The target was the stress-response A/B barrel domain-containing protein of Chara braunii.

Target sequence: MLRHVALLEMKDGTPDSAVAGILTELESLKRTLPAEVKLVNYTFGQDAGLVPSGNAHVAVVADFEDEDGYRAYQSNAEHQAIIKNFIIPHLRKLTTSQFIIKA

Starting nanobody, numbered sequentially along its chain: EVQLVESGGGLVQAGGSLRLSCAASGFTVSDYASYWYRQAPGKEREWVAAILLTGSLKYADSVKGRFTISRDNSKNTVYLQMNSLKPEDTAVYYCNVFSVGLGGREDDYWGQGTQVTVSS

Co-folded model of the target and the binder:
């Protein structure tokens, strides 16, 4: 199983409504991703505010059966549209990692 | 008084057509991602079609090319046009809207469903 983690750090002054829009679109993506993505888990949320500073603002954790599923996710047109229209305009930094977990 | 009311279900012969309506009250439907789901007897509820916040339209593979989702903002109503109906389309059809609001609160509203029965 392949786990993908993405941490989104938003620009200073990003309105709360922009974060809410990202979360709404990620839920839509979760509900509509096709079977070839081989999605096992898709969890995301805004930072809970437990640390005073330094945390990313949005976290996404996606699990795929294999690397082919991850590649289908990367190239998925709706995923790319969310990145372009909802994320990039407000994004300061994106940090990602992909690693293998035993099932 | 948030409400979604589906209508337009019924009995139809295979190859026929139906148009489902989902009338929203108490909120503006275009502020939400809108969805149609269906649930056949003994099966889990499955997604059928969506209008995303961007206005993009999405369809499950099993209905692509046969079903069309649309929205009329002046009537605050979402539609599902179902053509070339098959017996396997028999299900209760549910309208749903979803949005994350300020503060991360989820609004996830569902209708009561409308029965569609497709006879062979």
């Amino acid at each position: 199983m392949l786990r993908h983690v993405a941490l989104l750090e938003m620009k200073d002054g990003t309105p709360d409504s922009a974060v809410a829009g990202i979360l709404t679109e990620l839920e839509s993506l979760k509900r509509t991703l096709p079977a070839e993505v081989k999605l096992v888990n898709y969890t995301f949320g805004q930072d809970a505010g437990l640390v005073p500073s330094g945390n990313a603002h949005v976290a996404v954790v996606a699990d795929f059966e294999d690397e082919d599923g991850y590649r289908a996710y990367q190239s998925n047109a709706e995923h790319q549209a969310i990145i372009k229209n909802f994320i990039i305009p407000h994004l300061r930094k994106l940090t990602t990692s992909q690693f293998i977990i035993k099932a | 008084e948030v409400q979604l009311v589906e209508s337009g279900g019924g009995l139809v012969q295979a190859g026929g057509s139906l148009r489902l309506s989902c009338a929203a009250s108490g909120f503006t439907v275009s502020d939400y991602a809108s969805y149609w789901y269906r649930q056949a007897p003994g099966k889990e509820r499955e997604w059928v079609a969506a209008i995303l916040l961007t206005g993009s339209l999405k369809y499950a593979d099993s209905v692509k090319g046969r079903f069309t989702i649309s929205r009329d903002n002046s009537k605050n109503t979402v539609y599902l046009q179902m053509n070339s109906l098959k017996p396997e389309d028999t299900a209760v059809y549910y309208c749903n809207v979803f949005s994350v609001g300020l503060g991360g609160r989820e609004d996830d509203y569902w209708g009561q469903g409308t029965q569609v029965t497709v006879s062979s």

All structures and effects on binding described here were computed, not measured.

The first candidate carried G103N and D108R in CDR3. G103 had grazed the target's Q46, while D108 had formed a salt bridge with its R31. Together the mutations were predicted to render the binder far less sticky, and no reliable bound arrangement emerged. Facing one arginine with another may have replaced attraction with repulsion.

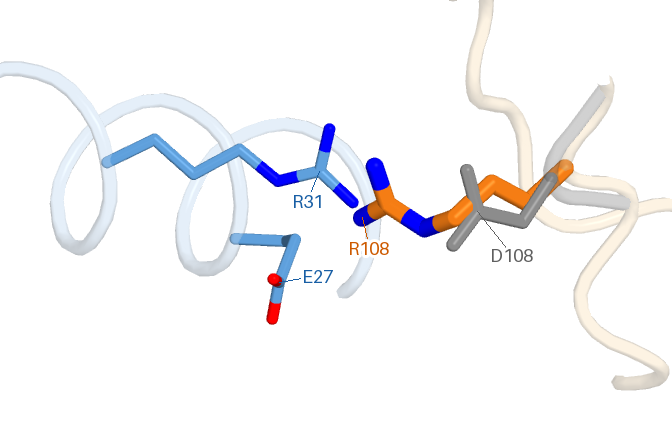
D108R, overlaid on the baseline's pose near target E27 and R31, with the old side chain gray, the new one orange and target residues blue. Here and below, any dashes link polar atoms that lie close in one sampled model; some don't hold up in repeat predictions, and the text doesn't count them.

The next candidate combined F98Y, V100L and D108E. F98 had rested against target T24, E27 and R31, and D108 had paired with R31. V100 had touched A20 and L23, with a backbone hydrogen bond to T24. Predicted binding was far worse than the baseline's, with no dependable pose. Each mutation was conservative, but their combined extra bulk may have crowded the target helix.

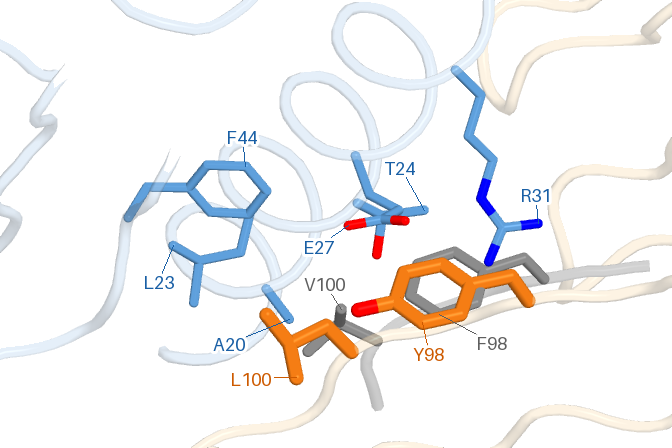
V100L and F98Y near target A20, L23, T24, E27 and R31.

L53V in CDR2 was then paired with G101F in CDR3. L53 had packed against target T24 and hydrogen-bonded through its backbone to E25, whereas G101 had only brushed A20. These mutations greatly impaired modelled binding, leaving the binder's placement uncertain. Valine, shorter and branched close to the backbone, may have fitted poorly, though the phenylalanine could also have been responsible.

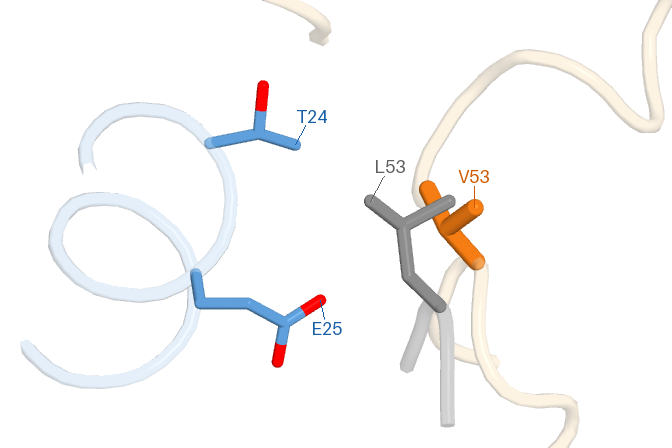
L53V beside target T24 and E25.

S56T and F98L followed. S56, in CDR2, had scarcely reached target E78, while F98 had covered T24, E27 and R31. There was reason to expect much weaker binding, and no convincing complex formed. A flat ring probably suited the long side chains of E27 and R31 better than leucine did.

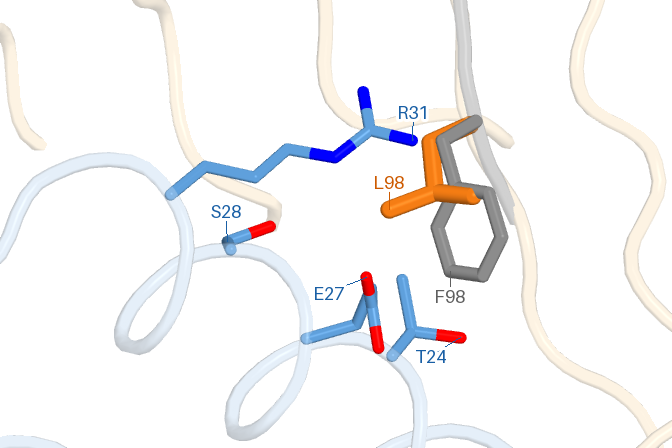
F98L among target T24, E27, S28 and R31.

Another candidate introduced Y35L, V100P and G101L. Y35, in CDR1, had hydrogen-bonded to target S28 and leaned on S28 and R31. V100 had contacted A20, L23 and T24, with G101 just reaching A20. The modelled binder became far less sticky and had no well-defined pose. Leucine lacks tyrosine's hydroxyl and proline lacks a backbone NH, so hydrogen bonding may have suffered at either site.

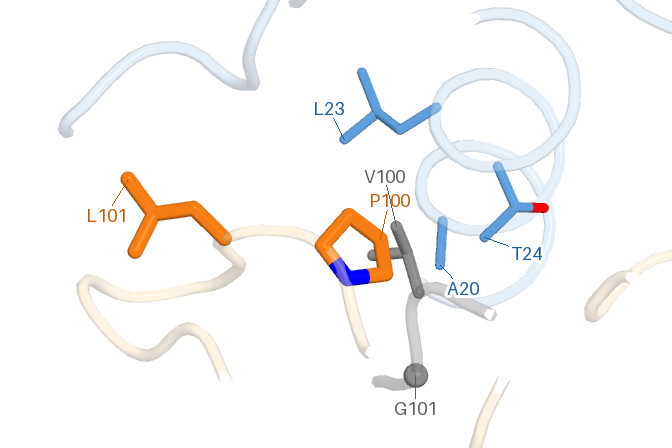
V100P and G101L near target A20, L23 and T24.

K58R in CDR2 came next, with G103K. K58 had lightly touched target T32 and E78, as G103 had Q46. Predicted binding was about equal to the baseline's, and neither mutation was kept. R58 packed against E78 and formed a salt bridge with it, while K103 remained marginal. However, binder L52 lost E78 and L102 lost S17, which perhaps cancelled the gain.

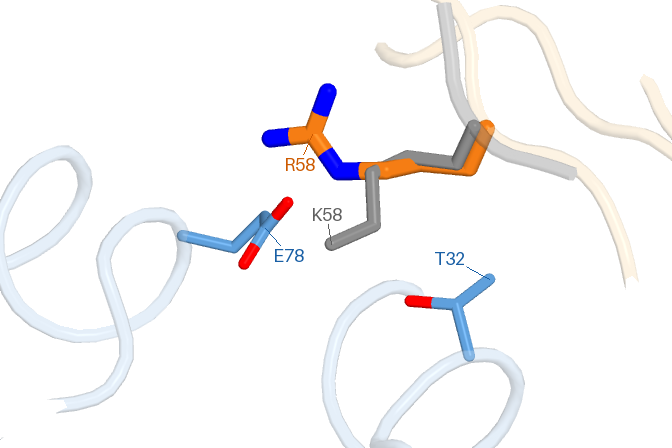
K58R beside target T32 and E78.

The following candidate carried L52F, F98Y and S99Y. L52, in CDR2, had packed only against target E78. F98 had lain over T24, E27 and R31, and S99 had skimmed T24. Introducing these mutations greatly improved predicted binding, and the candidate became the baseline.

F52 now reached target E25, S28, L29, T32 and E78, spanning two helices. Y98 retained E27 and R31, and Y99 covered A20 and T24. Elsewhere, binder Y37 gained a hydrogen bond to R31, and L53 reached G21 and F86. Broader aromatic packing plausibly outweighed the loss of the D108 salt bridge and of the V100 contact with A20 and the L102 contact with S17. No single mutation could be credited.

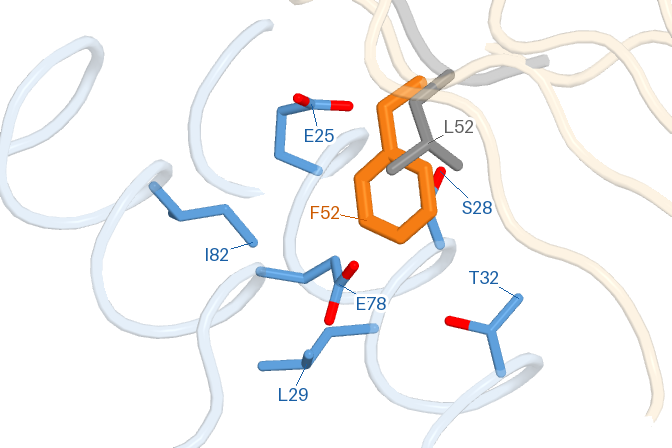
L52F among target E25, S28, L29, T32, E78 and I82.

On this baseline, N96D and L102G were tried in CDR3. N96 had hydrogen-bonded to target R31, and L102 had packed against D16 and V19. The pair was expected to weaken binding. Both D96 and D108 formed salt bridges with R31, but G102 made no lasting contact and L53 lost G21. The added charge pairing apparently did not make up for the lost packing.

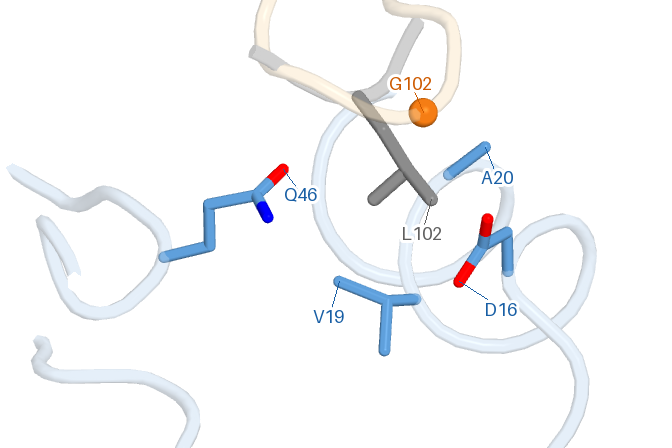
L102G near target D16, V19, A20 and Q46.

F52G and Y98G removed the rings that had met, respectively, the target patch around L29 and the side chains of E27 and R31. The binder was predicted to be far less sticky and could not be placed reliably. Glycine presumably left both surfaces uncovered and made the loops more flexible.

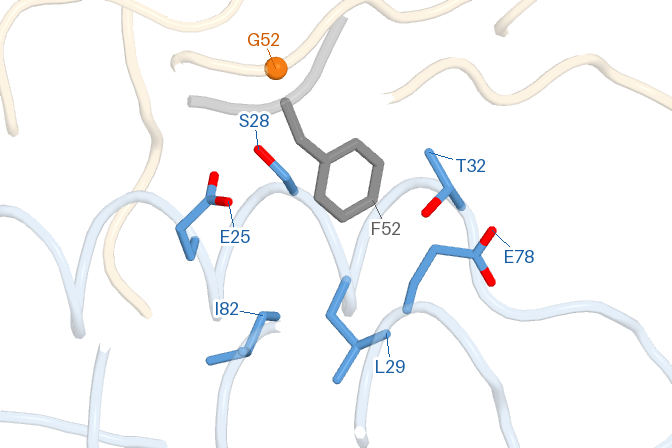
F52G, overlaid on the baseline's pose, near target E25, S28, L29, T32 and E78.

Y35D was next combined with F52M. Y35 had engaged target S28 and R31, and F52 had occupied the neighbouring patch between E25 and E78. Modelled binding fell far below the baseline's, without a credible pose. Aspartate was probably too short to replace tyrosine, and flexible methionine may have been a poor substitute for a rigid ring.

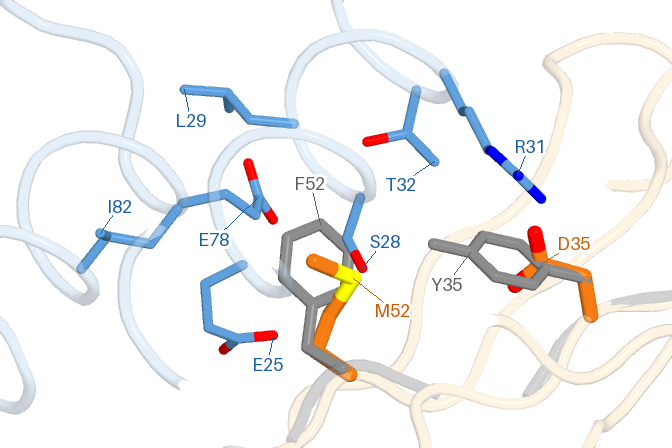
F52M and Y35D, overlaid on the baseline's pose, near target S28, L29, R31, T32 and E78.

The next candidate paired F52L with Y99R. F52 had spanned target E25, S28, L29, T32 and E78, and Y99 had covered A20 and T24. The mutations impaired predicted binding. L52 only grazed S28 and R99 only grazed T24, while binder Y35 and L53 also lost packing. Some contacts of the starting design returned, including the D108 salt bridge, but seemingly could not replace those of the rings.

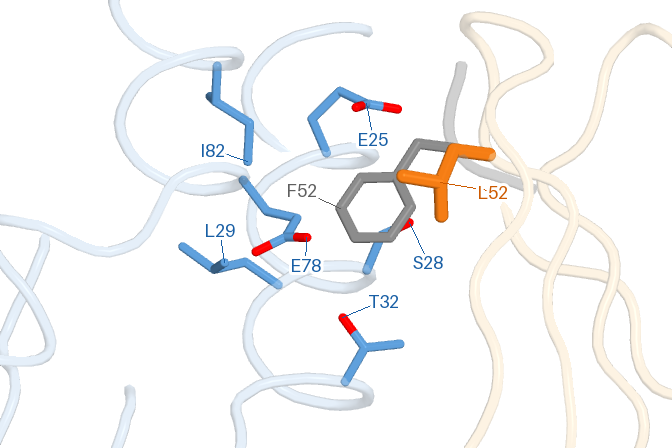
F52L among target E25, S28, L29, T32 and E78.

Y99S and L102K then altered the residues lying against target A20 and T24, and against D16 and V19. Binding was expected to be neither stronger nor weaker, so the baseline stood. S99 hardly met T24, K102 found no stable partner and L53 lost G21, but V100 regained A20 and D108 regained R31. Y99 thus appeared dispensable, which pointed to F52L as the likelier cause of the preceding candidate's decline.

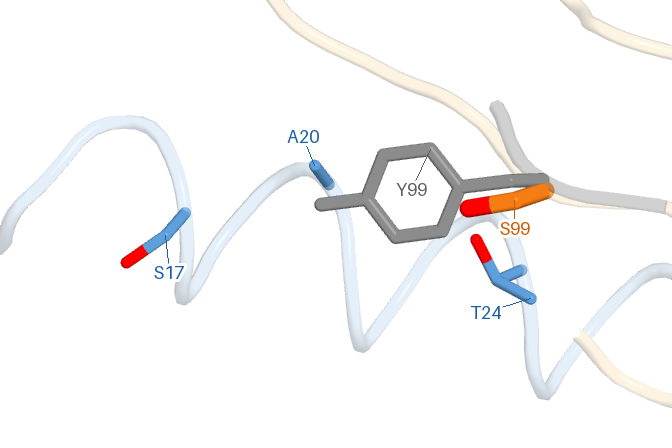
Y99S near target S17, A20 and T24.

F52Y, Y98P and Y99G changed the rings facing the target's L29 patch, its E27 and R31, and its A20 and T24. In the model this made the binder far less sticky, with no trustworthy pose. Proline and glycine may have stripped packing from CDR3 and distorted it, so the extra hydroxyl at position 52 could not be judged separately.

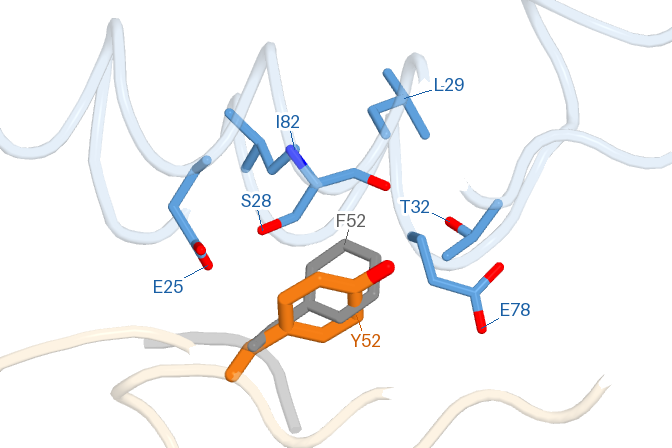
F52Y, overlaid on the baseline's pose, near target E25, S28, L29, T32 and E78.

F52L was then combined with L102I. F52 had bridged the target helices bearing L29 and E78, and L102 had touched D16 and V19. Predicted binding was far poorer than the baseline's, and the complex was ill-defined. Losing the ring probably contributed again, although the contacts did not explain why the drop exceeded that with F52L and Y99R.

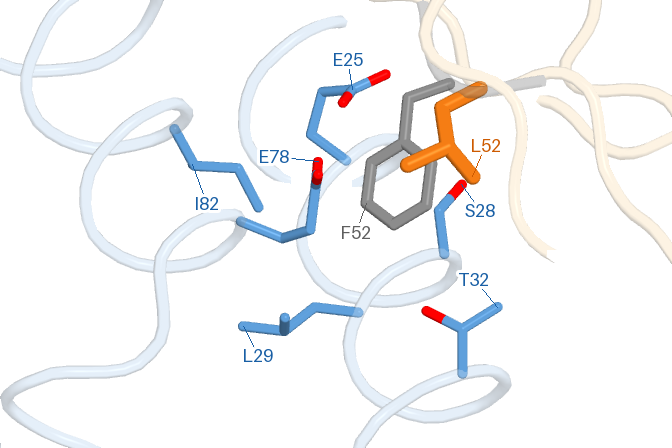
F52L near target E25, S28, L29, T32, E78 and I82.

A33S in CDR1 and G101R in CDR3 changed peripheral residues: A33 had brushed target T24 and S28, and G101 had brushed A20. Together they improved predicted binding and were carried into the baseline. S33 made the same faint contacts, R101 had no persistent partner, and L53 lost G21, so the contacts did not account for the gain. A positive charge may have suited this acidic face of the target.

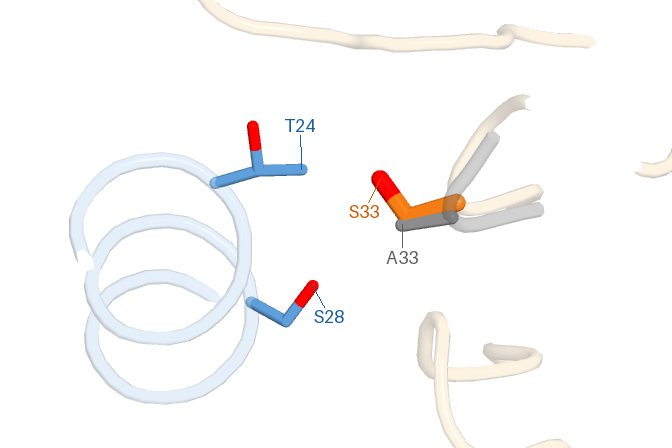
A33S beside target T24 and S28.

Y98N and Y99N came next. In this baseline Y98 had packed against target T24, E27 and R31, and Y99 against A20 and T24. There was reason to expect far weaker binding. N98 retained only R31, and N99 hydrogen-bonded to T24. Binder V100 reached E27, but binder E106 also approached that acid, bringing like charges together. Since serine had been tolerated at position 99, the missing ring at 98 was the likelier culprit.

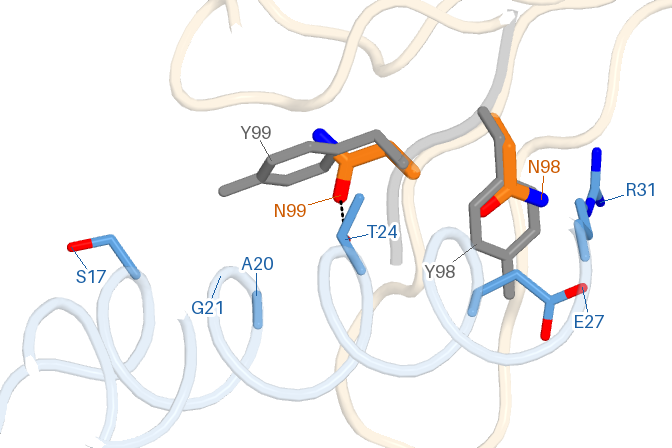
Y98N and Y99N near target A20, T24, E27 and R31.

T54S and K58R were introduced together in CDR2. T54 had packed against target F86, while K58 by now lay against T32 and E78 and formed a salt bridge with the latter. The pair was predicted to make the binder stickier and was retained. R58 kept the lysine's contacts, and S54 kept F86 while adding a backbone hydrogen bond to E25. Removing a methyl group may have let the loop settle closer, though neither mutation was tested alone.

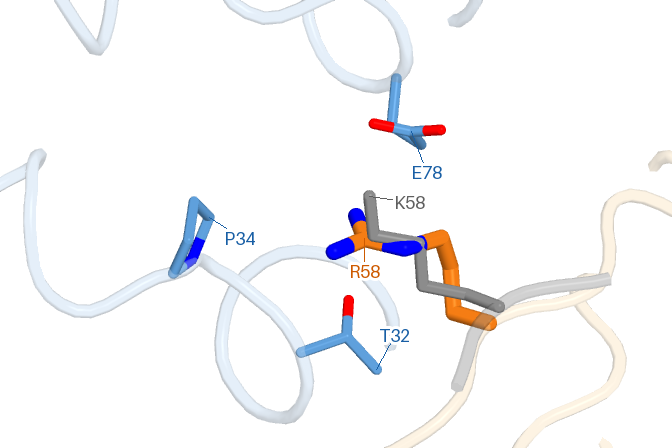
K58R near target T32, P34 and E78.

This last candidate was the best overall, carrying A33S, L52F, T54S, K58R, F98Y, S99Y and G101R. Its interface was modelled confidently, and its predicted binding was far better than that of the starting design.

Final sequence: EVQLVESGGGLVQAGGSLRLSCAASGFTVSDYSSYWYRQAPGKEREWVAAIFLSGSLRYADSVKGRFTISRDNSKNTVYLQMNSLKPEDTAVYYCNVYYVRLGGREDDYWGQGTQVTVSS

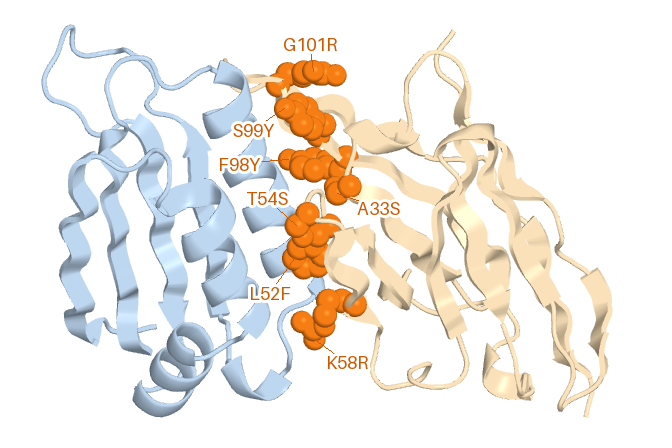
The final complex, with the target pale blue, the binder pale orange and side chains differing from the start shown as orange spheres.

The predictions favored a binder that laid aromatic rings along the target helix running from D16 to T32: phenylalanine at binder position 52 toward L29 and E78, an aromatic residue at 98 over T24 and E27, and tyrosine at 35 against S28 and R31. Around these, the preferred design placed L53 and a small S54 near target E25 and F86, V100 against L23 and T24, and a basic residue at 58 opposite E78. Binder Y37 and N96 supplied hydrogen bonds to R31, and framework W47 covered T32. Positions 99 and 102 added packing but appeared more tolerant.

The predictions disfavored candidates that gave up the rings at 35, 52 or 98, replaced V100, or brought like charges toward target E27 or R31. Extra salt bridges did not by themselves ensure better predicted binding. Because every candidate carried several mutations, these preferences were better supported in combination than at any single position.